# Shaping a minibinder for a Melioribacter response regulator

The target is a response regulator domain-containing protein from Melioribacter, possibly just one domain of it.

Target sequence: MSYILLIDEDLNFRGLLKKFIEKKFMTKVVEVNSEKEALDKIDRRKPRMVFINTDADFGSGLDFLETLKSFEVPVIALTANNEREYIEKLISYRIEGCLLKTDVLSQLAERLERIFHRYEHLYV

The binder is an 89-residue miniprotein that starts as: MRLRIRWEELSEAQKEVLERVANFIFQAYINGQDGGRVDFEEIKRAVERLSAEAGLSEEDTKLVIEFMRDLFEEYEGNAQYVLVFFLEQ

A model of the two together, with the target as the first chain:
């Protein structure tokens, strides 16, 4: 059964994102709090897509993005940091998208719809 | 869920006010203010303030308040479900 992996310690944002994704796109979301939990889930079954909070306090920081990209799954960064240099650094890891926690709600919804539309045909 | 007023029946100006109200709820929820809870009286005051800034009539503002009241009651005050409703619009 395919699933979305959501790596974020922020319970309120994580819960909202999970609820919306599961209801709107009818796909299971598995939440984890750490890199170790994420790797354990990926080892058991590769997710169709990964959402990861890249703001500090989450293990190795941006180095984990390289690890995730090695599994050849789409990776979407979640961040509250909208500084240009930081966003440009995230993009340099060739991630498939970025969701700003500080964006207005309608922009969050539009970005999620575009992400899921782009990748909806990749998994069964 | 059954709302007396459907999203599609609202004017563009009313929808713009509601988008701003939804962002008020969103920021309160994700920042964990008051335990992530937002009560309806805060929502009503936000609707009134944002409607006045947008130049809505008293009648149009009342409809926006009634829309939010129905939505909040339908989800028993659960901000997460209210926010999911707005994400789906």

The target's site combines a helical stretch from Asn12 to Lys24, a loop from Lys101 to Val104, and the helix that follows. Its hydrophobic residues include Phe13, Leu16, Phe20, Leu105 and Leu108. The binder meets it with helices 1 and 4.

All structures and binding effects here are computed, not measured. Each candidate makes one or two replacements in the incumbent, the best design so far, and is compared with it.

## 1. Positions 23 and 83

Is glycine in place of Asn23, with isoleucine in place of Leu83, a gain, a loss or neutral? A large predicted loss.

In the incumbent, Asn23 rests against the target's Val104 and hydrogen-bonds to the backbone of Leu105, while Leu83 touches Leu16. The candidate has no reliable bound structure. Glycine removes a side chain and isoleucine branches close to the backbone, so either could be responsible.

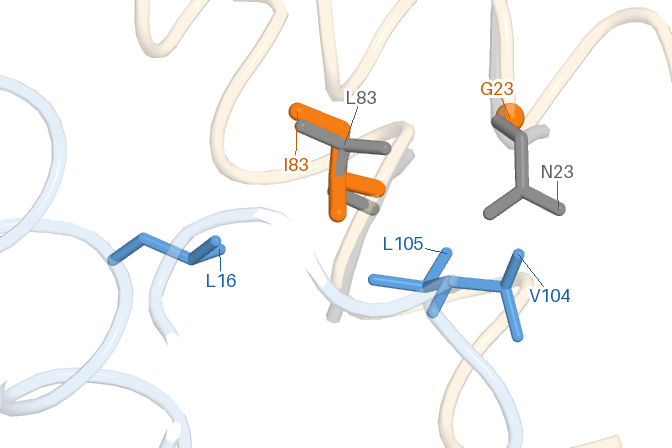
Glycine in place of Asn23 and isoleucine in place of Leu83 near Leu16, Val104 and Leu105, with old side chains gray, new ones orange and target residues blue. In every panel, a dashed line is a polar contact in that particular model; the text follows the consensus of the predictions, so the two can differ.

## 2. Positions 23 and 88

What verdict describes aspartate in place of Asn23 plus methionine in place of Glu88? Improvement, according to the prediction.

Aspartate keeps asparagine's contacts with the target's Val104 and Leu105. Met88 gives up glutamate's salt bridge to Lys23 but lies against Phe20, Lys23 and Lys24. A flexible, nonpolar side chain plausibly suits that ring and the lysines' hydrocarbon stems, although neither replacement is tested alone. Both join the incumbent.

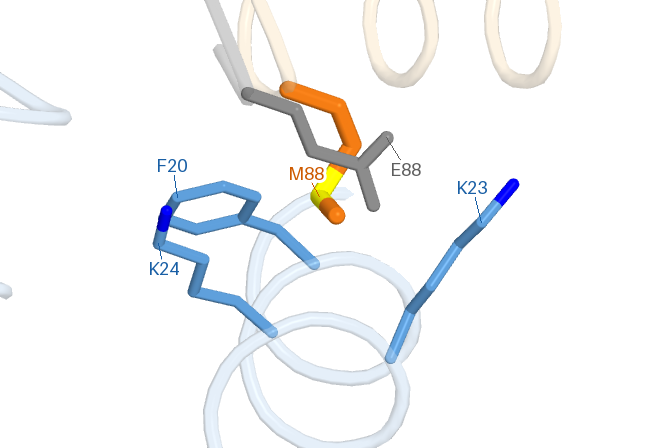
Methionine in place of Glu88, with the target's Phe20, Lys23 and Lys24.

## 3. Position 87

Is aspartate in place of Leu87 a help, a hindrance or neither? A major hindrance to predicted binding.

Leu87 sits among the target's Leu16, Phe20, Leu105 and Ala109. With aspartate, the complex can no longer be modelled convincingly. The likely reason is that a short, charged group must shed water to enter this oily patch and gets little in return.

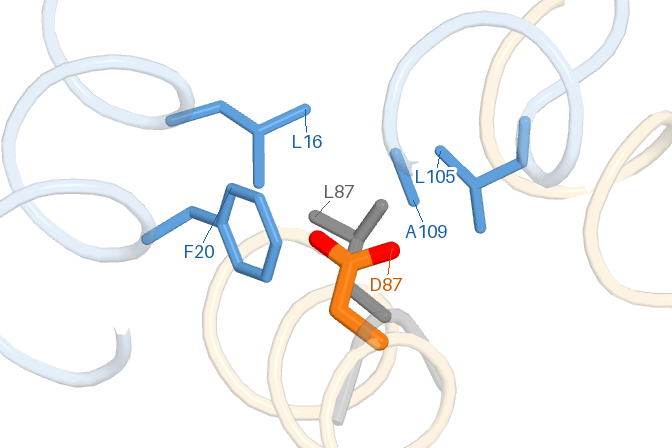
Aspartate in place of Leu87, laid onto the earlier pose beside Leu16, Phe20, Leu105 and Ala109.

## 4. Position 29

Should we worry about serine in place of Tyr29? Yes, binding is predicted to worsen.

Tyr29 covers the target's Asn12 and Leu16, and its side chain hydrogen-bonds to Asn12's backbone. Serine retains only a separate bond from its own backbone to Asn12. The binder's Gln80 gains hydrogen bonds to the backbones of Asn12 and Leu16, while Leu87 loses touch with Leu16. The new bonds apparently cannot make up for the missing ring.

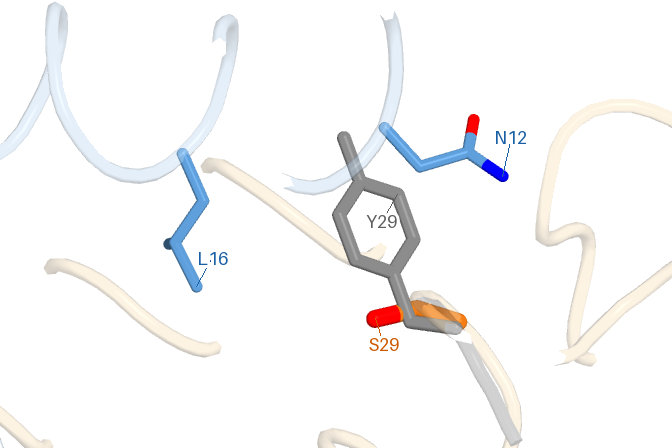
Serine in place of Tyr29, with the target's Asn12 and Leu16.

## 5. Positions 30 and 83

True or false: leucine in place of Ile30, with phenylalanine in place of Leu83, costs binding? True, and the predicted cost is large.

Ile30 meets the target's Phe13, and Leu83 meets Leu16. Both replacements remain hydrophobic, yet no dependable binding arrangement emerges. Shape may matter at one or both positions, since leucine moves a branch and phenylalanine adds bulk.

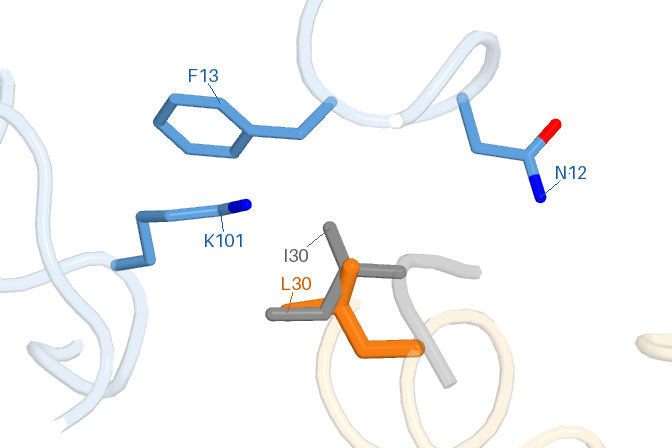
Leucine in place of Ile30, near the target's Asn12, Phe13 and Lys101.

## 6. Positions 29 and 80

Tighter or looser with leucine in place of Tyr29 and asparagine in place of Gln80? Much looser, the prediction says.

Leucine cannot make tyrosine's side-chain hydrogen bond to the target's Asn12. Asparagine is one carbon shorter than the glutamine that lies along Leu16 and Lys19. Either could weaken this side of the interface, but the modelled complex is too uncertain to show how.

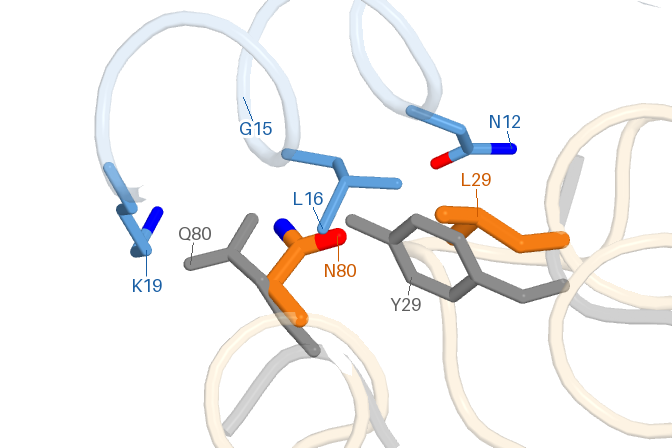
Leucine in place of Tyr29 and asparagine in place of Gln80, near Asn12, Gly15, Leu16 and Lys19.

## 7. Positions 29 and 87

Does glutamine in place of both Tyr29 and Leu87 count as gain, loss or neutral? Loss, by a wide computed margin.

The candidate finds no trustworthy placement on the target. It removes the ring over Asn12 and Leu16 and puts a polar amide where leucine met Leu16, Phe20, Leu105 and Ala109. Both changes echo earlier setbacks, though their shares of this one are unknown.

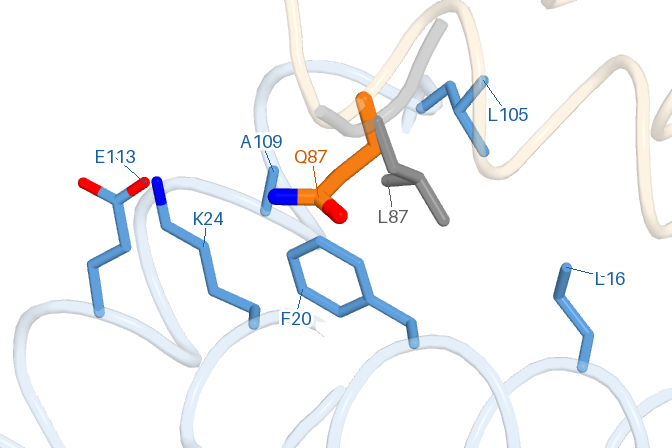
Glutamine in place of Leu87, laid onto the earlier pose near Leu16, Phe20, Leu105 and Ala109.

## 8. Positions 26 and 81

What follows from isoleucine in place of Phe26 and phenylalanine in place of Tyr81? Decline, predicted to be steep.

Phe26 touches the target's Phe13, Leu16, Leu105 and Leu108, and Tyr81 leans on Lys19. How the candidate would sit is unresolved. Losing the broad ring at 26 looks more disruptive than losing a hydroxyl at 81, but the pair cannot establish that.

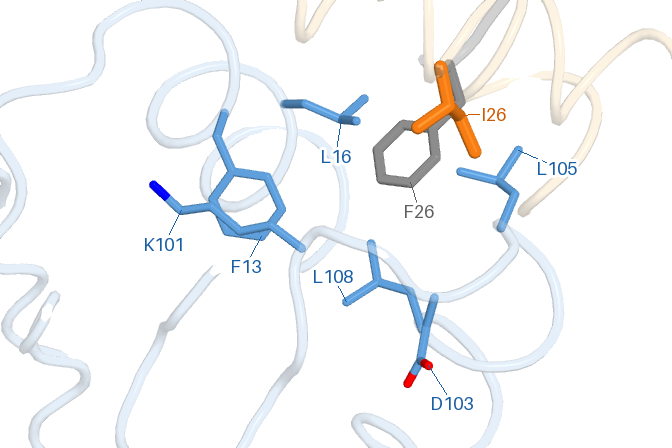
Isoleucine in place of Phe26, laid onto the earlier pose among Phe13, Leu16, Leu105 and Leu108.

## 9. Position 26

What is the verdict on tyrosine in place of Phe26: help, hindrance or neither? A help to modelled binding.

The ring stays against the target's Leu16, Leu105 and Leu108, although the Phe13 contact drops away. The added hydroxyl hydrogen-bonds to the backbone of Lys101. Tyrosine seems to suit a spot where hydrophobic surface borders a loop with an available backbone partner. Tyr26 is carried forward.

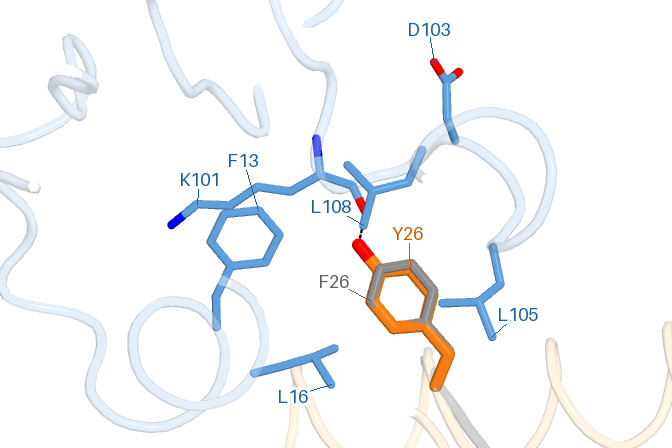
Tyrosine in place of Phe26, with the target's Phe13, Leu16, Lys101, Leu105 and Leu108.

## 10. Positions 26 and 79

Could leucine in place of Tyr26, with proline in place of Ala79, wreck binding? Yes, it is expected to weaken greatly.

Leu26 keeps only the target's Leu105, losing Leu16, Leu108 and the bond to Lys101. The binder's Tyr29 also slips off Leu16. Position 79 has no lasting target contact before or after, but proline could distort helix 4, so leucine may not be the whole explanation.

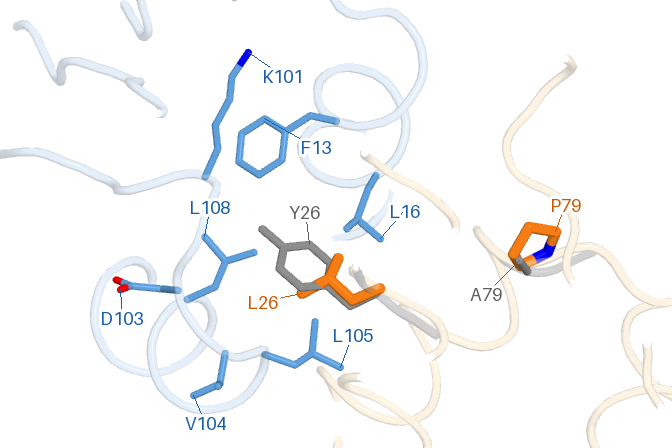
Leucine in place of Tyr26 and proline in place of Ala79, with Leu16, Lys101, Leu105 and Leu108.

## 11. Positions 23 and 30

True or false: proline in place of Asp23, with threonine in place of Ile30, sacrifices binding? True, predicted binding falls sharply.

No credible complex results. Proline cannot reproduce aspartate's hydrogen bond to the target's Leu105 backbone and may kink helix 1. Threonine offers Phe13 a smaller, more polar neighbour than isoleucine. Either might unsettle the helix's fit.

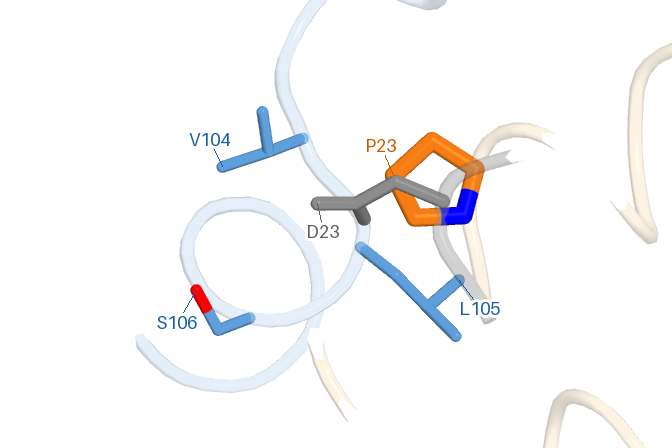
Proline in place of Asp23, laid onto the earlier pose beside Val104, Leu105 and Ser106.

## 12. Position 32

Is binding tighter or looser with serine in place of Gly32? Neither, really, as modelled.

This binder loop residue hydrogen-bonds to the target's Asn12 through its backbone, and serine does the same. The added side chain makes no new contact, which probably explains the tie. The incumbent keeps glycine.

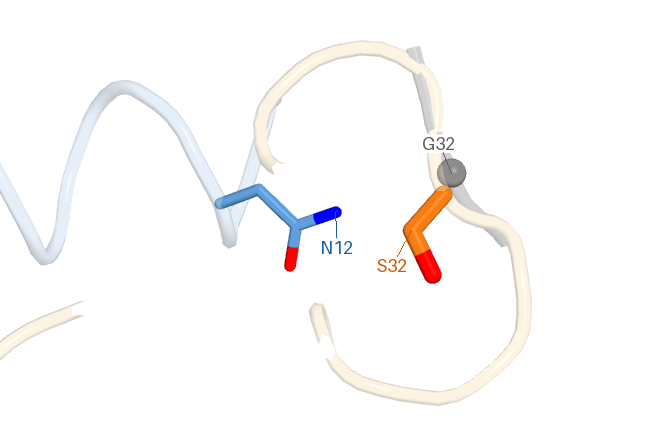
Serine in place of Gly32, beside the target's Asn12.

## 13. Position 80

Gain, loss or neutral for asparagine in place of Gln80, by itself? A heavy predicted loss.

Gln80 stretches across the target's Gly15, Leu16 and Lys19, whereas asparagine touches only Lys19. The amide is unchanged, so reach seems to matter: glycine has no side chain, and the binder must come right down to the target helix to meet it. This replacement could also have been enough to sink candidate 6.

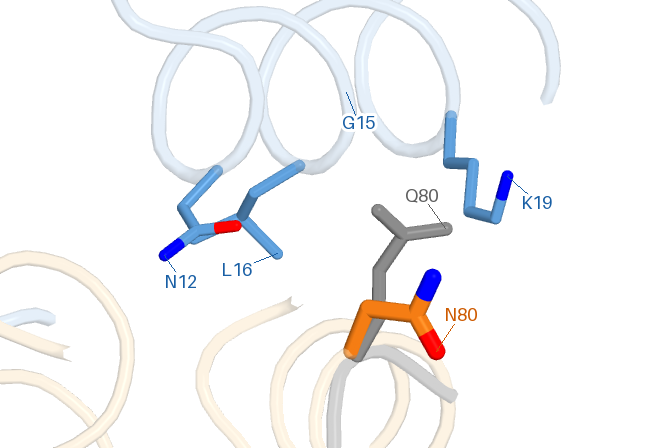
Asparagine in place of Gln80, with the target's Asn12, Gly15, Leu16 and Lys19.

## 14. Positions 35 and 80

Which verdict fits aspartate in place of Gly35 plus valine in place of Gln80? Decline, in computed binding.

Val80 holds the target's Leu16 and Lys19 but misses Gly15. Gly35 only grazes Asn12, and aspartate there makes no consistent contact. Elsewhere, the binder's Val84 gains Phe20 while Tyr29 loses Leu16. Valine's short reach is a plausible cause, though the loop replacement may contribute.

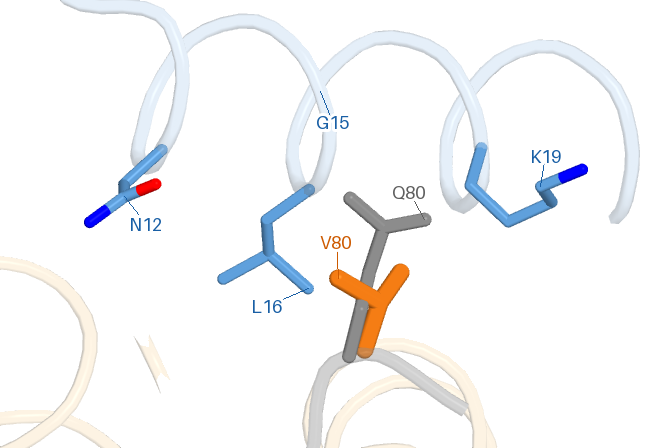
Valine in place of Gln80, near the target's Gly15, Leu16 and Lys19.

## 15. Positions 26 and 30

Do glutamine in place of Tyr26 and leucine in place of Ile30 help, hinder or neither? They hinder predicted binding severely.

Glutamine can form hydrogen bonds, but it lacks the ring that covers the target's Leu16, Leu105 and Leu108. Leucine reshapes the side chain facing Phe13. As with candidate 5, which also has Leu30, the docking is unreliable and neither replacement can be singled out.

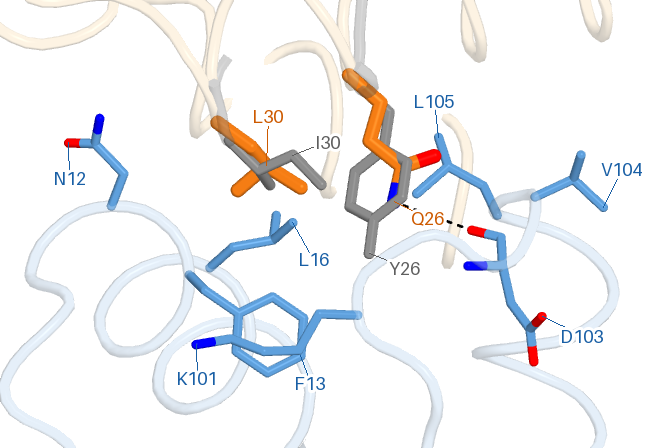
Glutamine in place of Tyr26 and leucine in place of Ile30, near Phe13, Leu16, Lys101 and Leu105.

## 16. Positions 26 and 27

Is there cause for concern in glutamine in place of Tyr26 and tyrosine in place of Gln27? Yes, modelled binding is far worse.

The pair effectively moves the ring one step along the helix, to a position that merely brushes the target's Lys101, Thr102 and Asp103. No well-defined complex remains. That step turns a side chain by about 100 degrees, so Tyr27 is unlikely to cover the leucines that Tyr26 leaves behind.

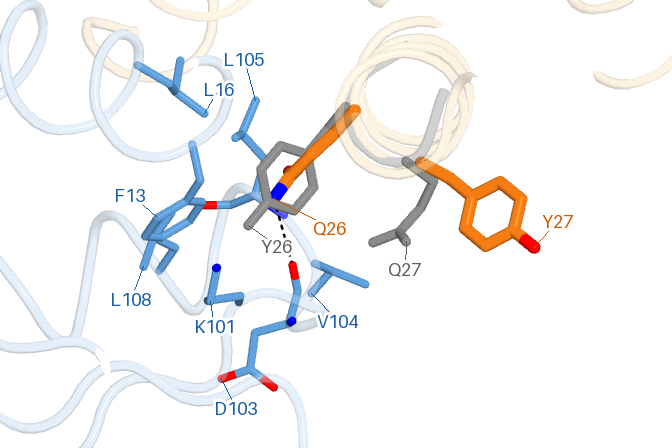
Glutamine in place of Tyr26 and tyrosine in place of Gln27, near Leu16, Lys101, Asp103, Leu105 and Leu108.

## 17. Positions 27 and 87

True or false: lysine in place of Gln27, with methionine in place of Leu87, gives up binding? False; it is predicted to gain.

Lys27 settles against the target's Thr102, where glutamine only skims the loop. Met87 keeps leucine's contacts with Leu16, Phe20, Leu105 and Ala109 and adds Leu108. Its longer, flexible chain probably fills the hydrophobic patch more fully, although the credit cannot be divided. Both replacements enter the incumbent.

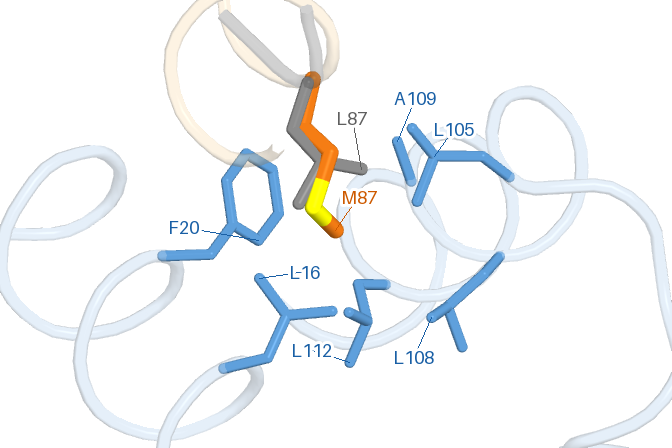
Methionine in place of Leu87, among the target's Leu16, Phe20, Leu105, Leu108 and Ala109.

## 18. Positions 31 and 75

Tighter or looser with leucine in place of Asn31 and valine in place of Tyr75? About the same, by prediction.

Neither original residue holds a steady target contact, nor does Val75. Leu31 reaches the target's Lys101 and Thr102, Ile30 picks up Asn12 and Leu16, and Gln80 bonds to Asn12's backbone. However, Lys27 leaves Thr102 and Tyr29 loses both hydrogen bonds to Asn12. The changes appear to cancel, and the incumbent stays.

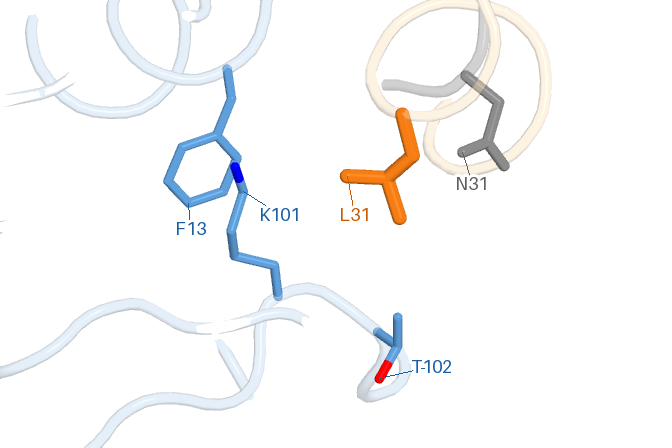
Leucine in place of Asn31, with the target's Phe13, Lys101 and Thr102.

## 19. Positions 15 and 80

Are arginine in place of Lys15 and isoleucine in place of Gln80 a gain, a loss or neutral? Neutral for predicted binding.

The binder's residue 15 makes no regular target contact in either form. Ile80 preserves glutamine's contacts with the target's Gly15, Leu16 and Lys19, though Tyr29 loses Leu16. Alongside asparagine and valine, this suggests that spanning the patch matters more than having an amide. The incumbent is unchanged.

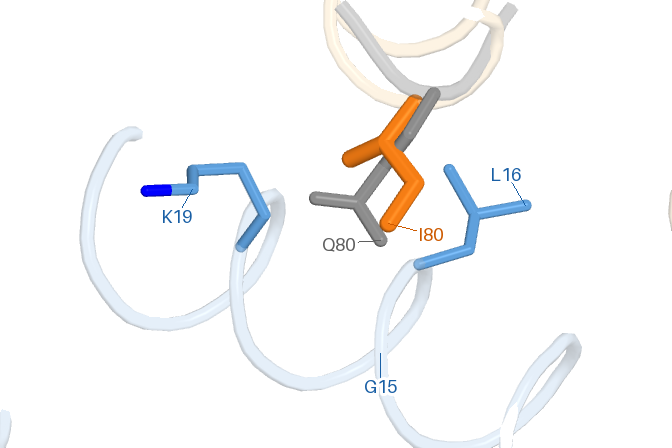
Isoleucine in place of Gln80, against the target's Gly15, Leu16 and Lys19.

## What this target wants

The best design overall is candidate 17, which carries Asp23, Tyr26, Lys27, Met87 and Met88. Its interface is confidently modelled, and it is predicted to bind far better than the start.

Final sequence: MRLRIRWEELSEAQKEVLERVADFIYKAYINGQDGGRVDFEEIKRAVERLSAEAGLSEEDTKLVIEFMRDLFEEYEGNAQYVLVFFMMQ

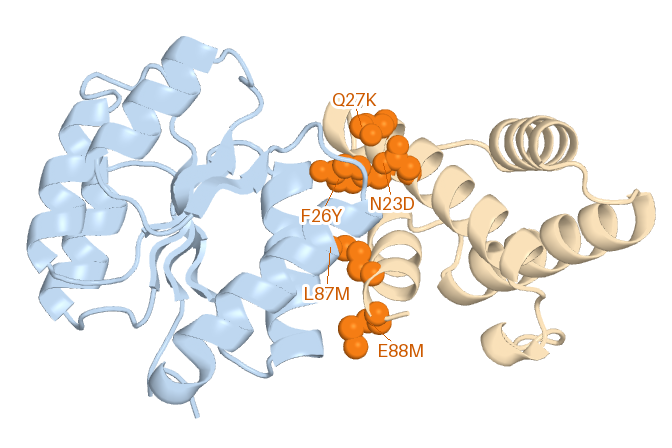
The final complex, with the target pale blue, the binder pale orange and side chains that differ from the start as orange spheres.

On the binder's helix 1, the predictions favor two tyrosines. Tyr26 covers the target's Leu16, Leu105 and Leu108 while bonding to the Lys101 backbone, and Tyr29 engages Asn12 and Leu16. Position 23 appears to suit a short hydrogen-bonding side chain facing Leu105's backbone, and Lys27 adds contact with Thr102.

On helix 4, they favor a hydrophobic residue at 87, among the target's leucines and Phe20, and enough reach at 80 to span Gly15, Leu16 and Lys19, as glutamine and isoleucine do. Methionines at 87 and 88 each feature in an improved pair. The binder's Tyr81, Leu83 and Val84 complete the packing against Leu16, Lys19 and Phe20.

The clearest things to avoid are aspartate at 87, asparagine at 80 and serine at 29. Removing the ring at 26, changing Ile30 or Leu83, and putting proline in these helices also accompany large predicted losses, though only in paired replacements.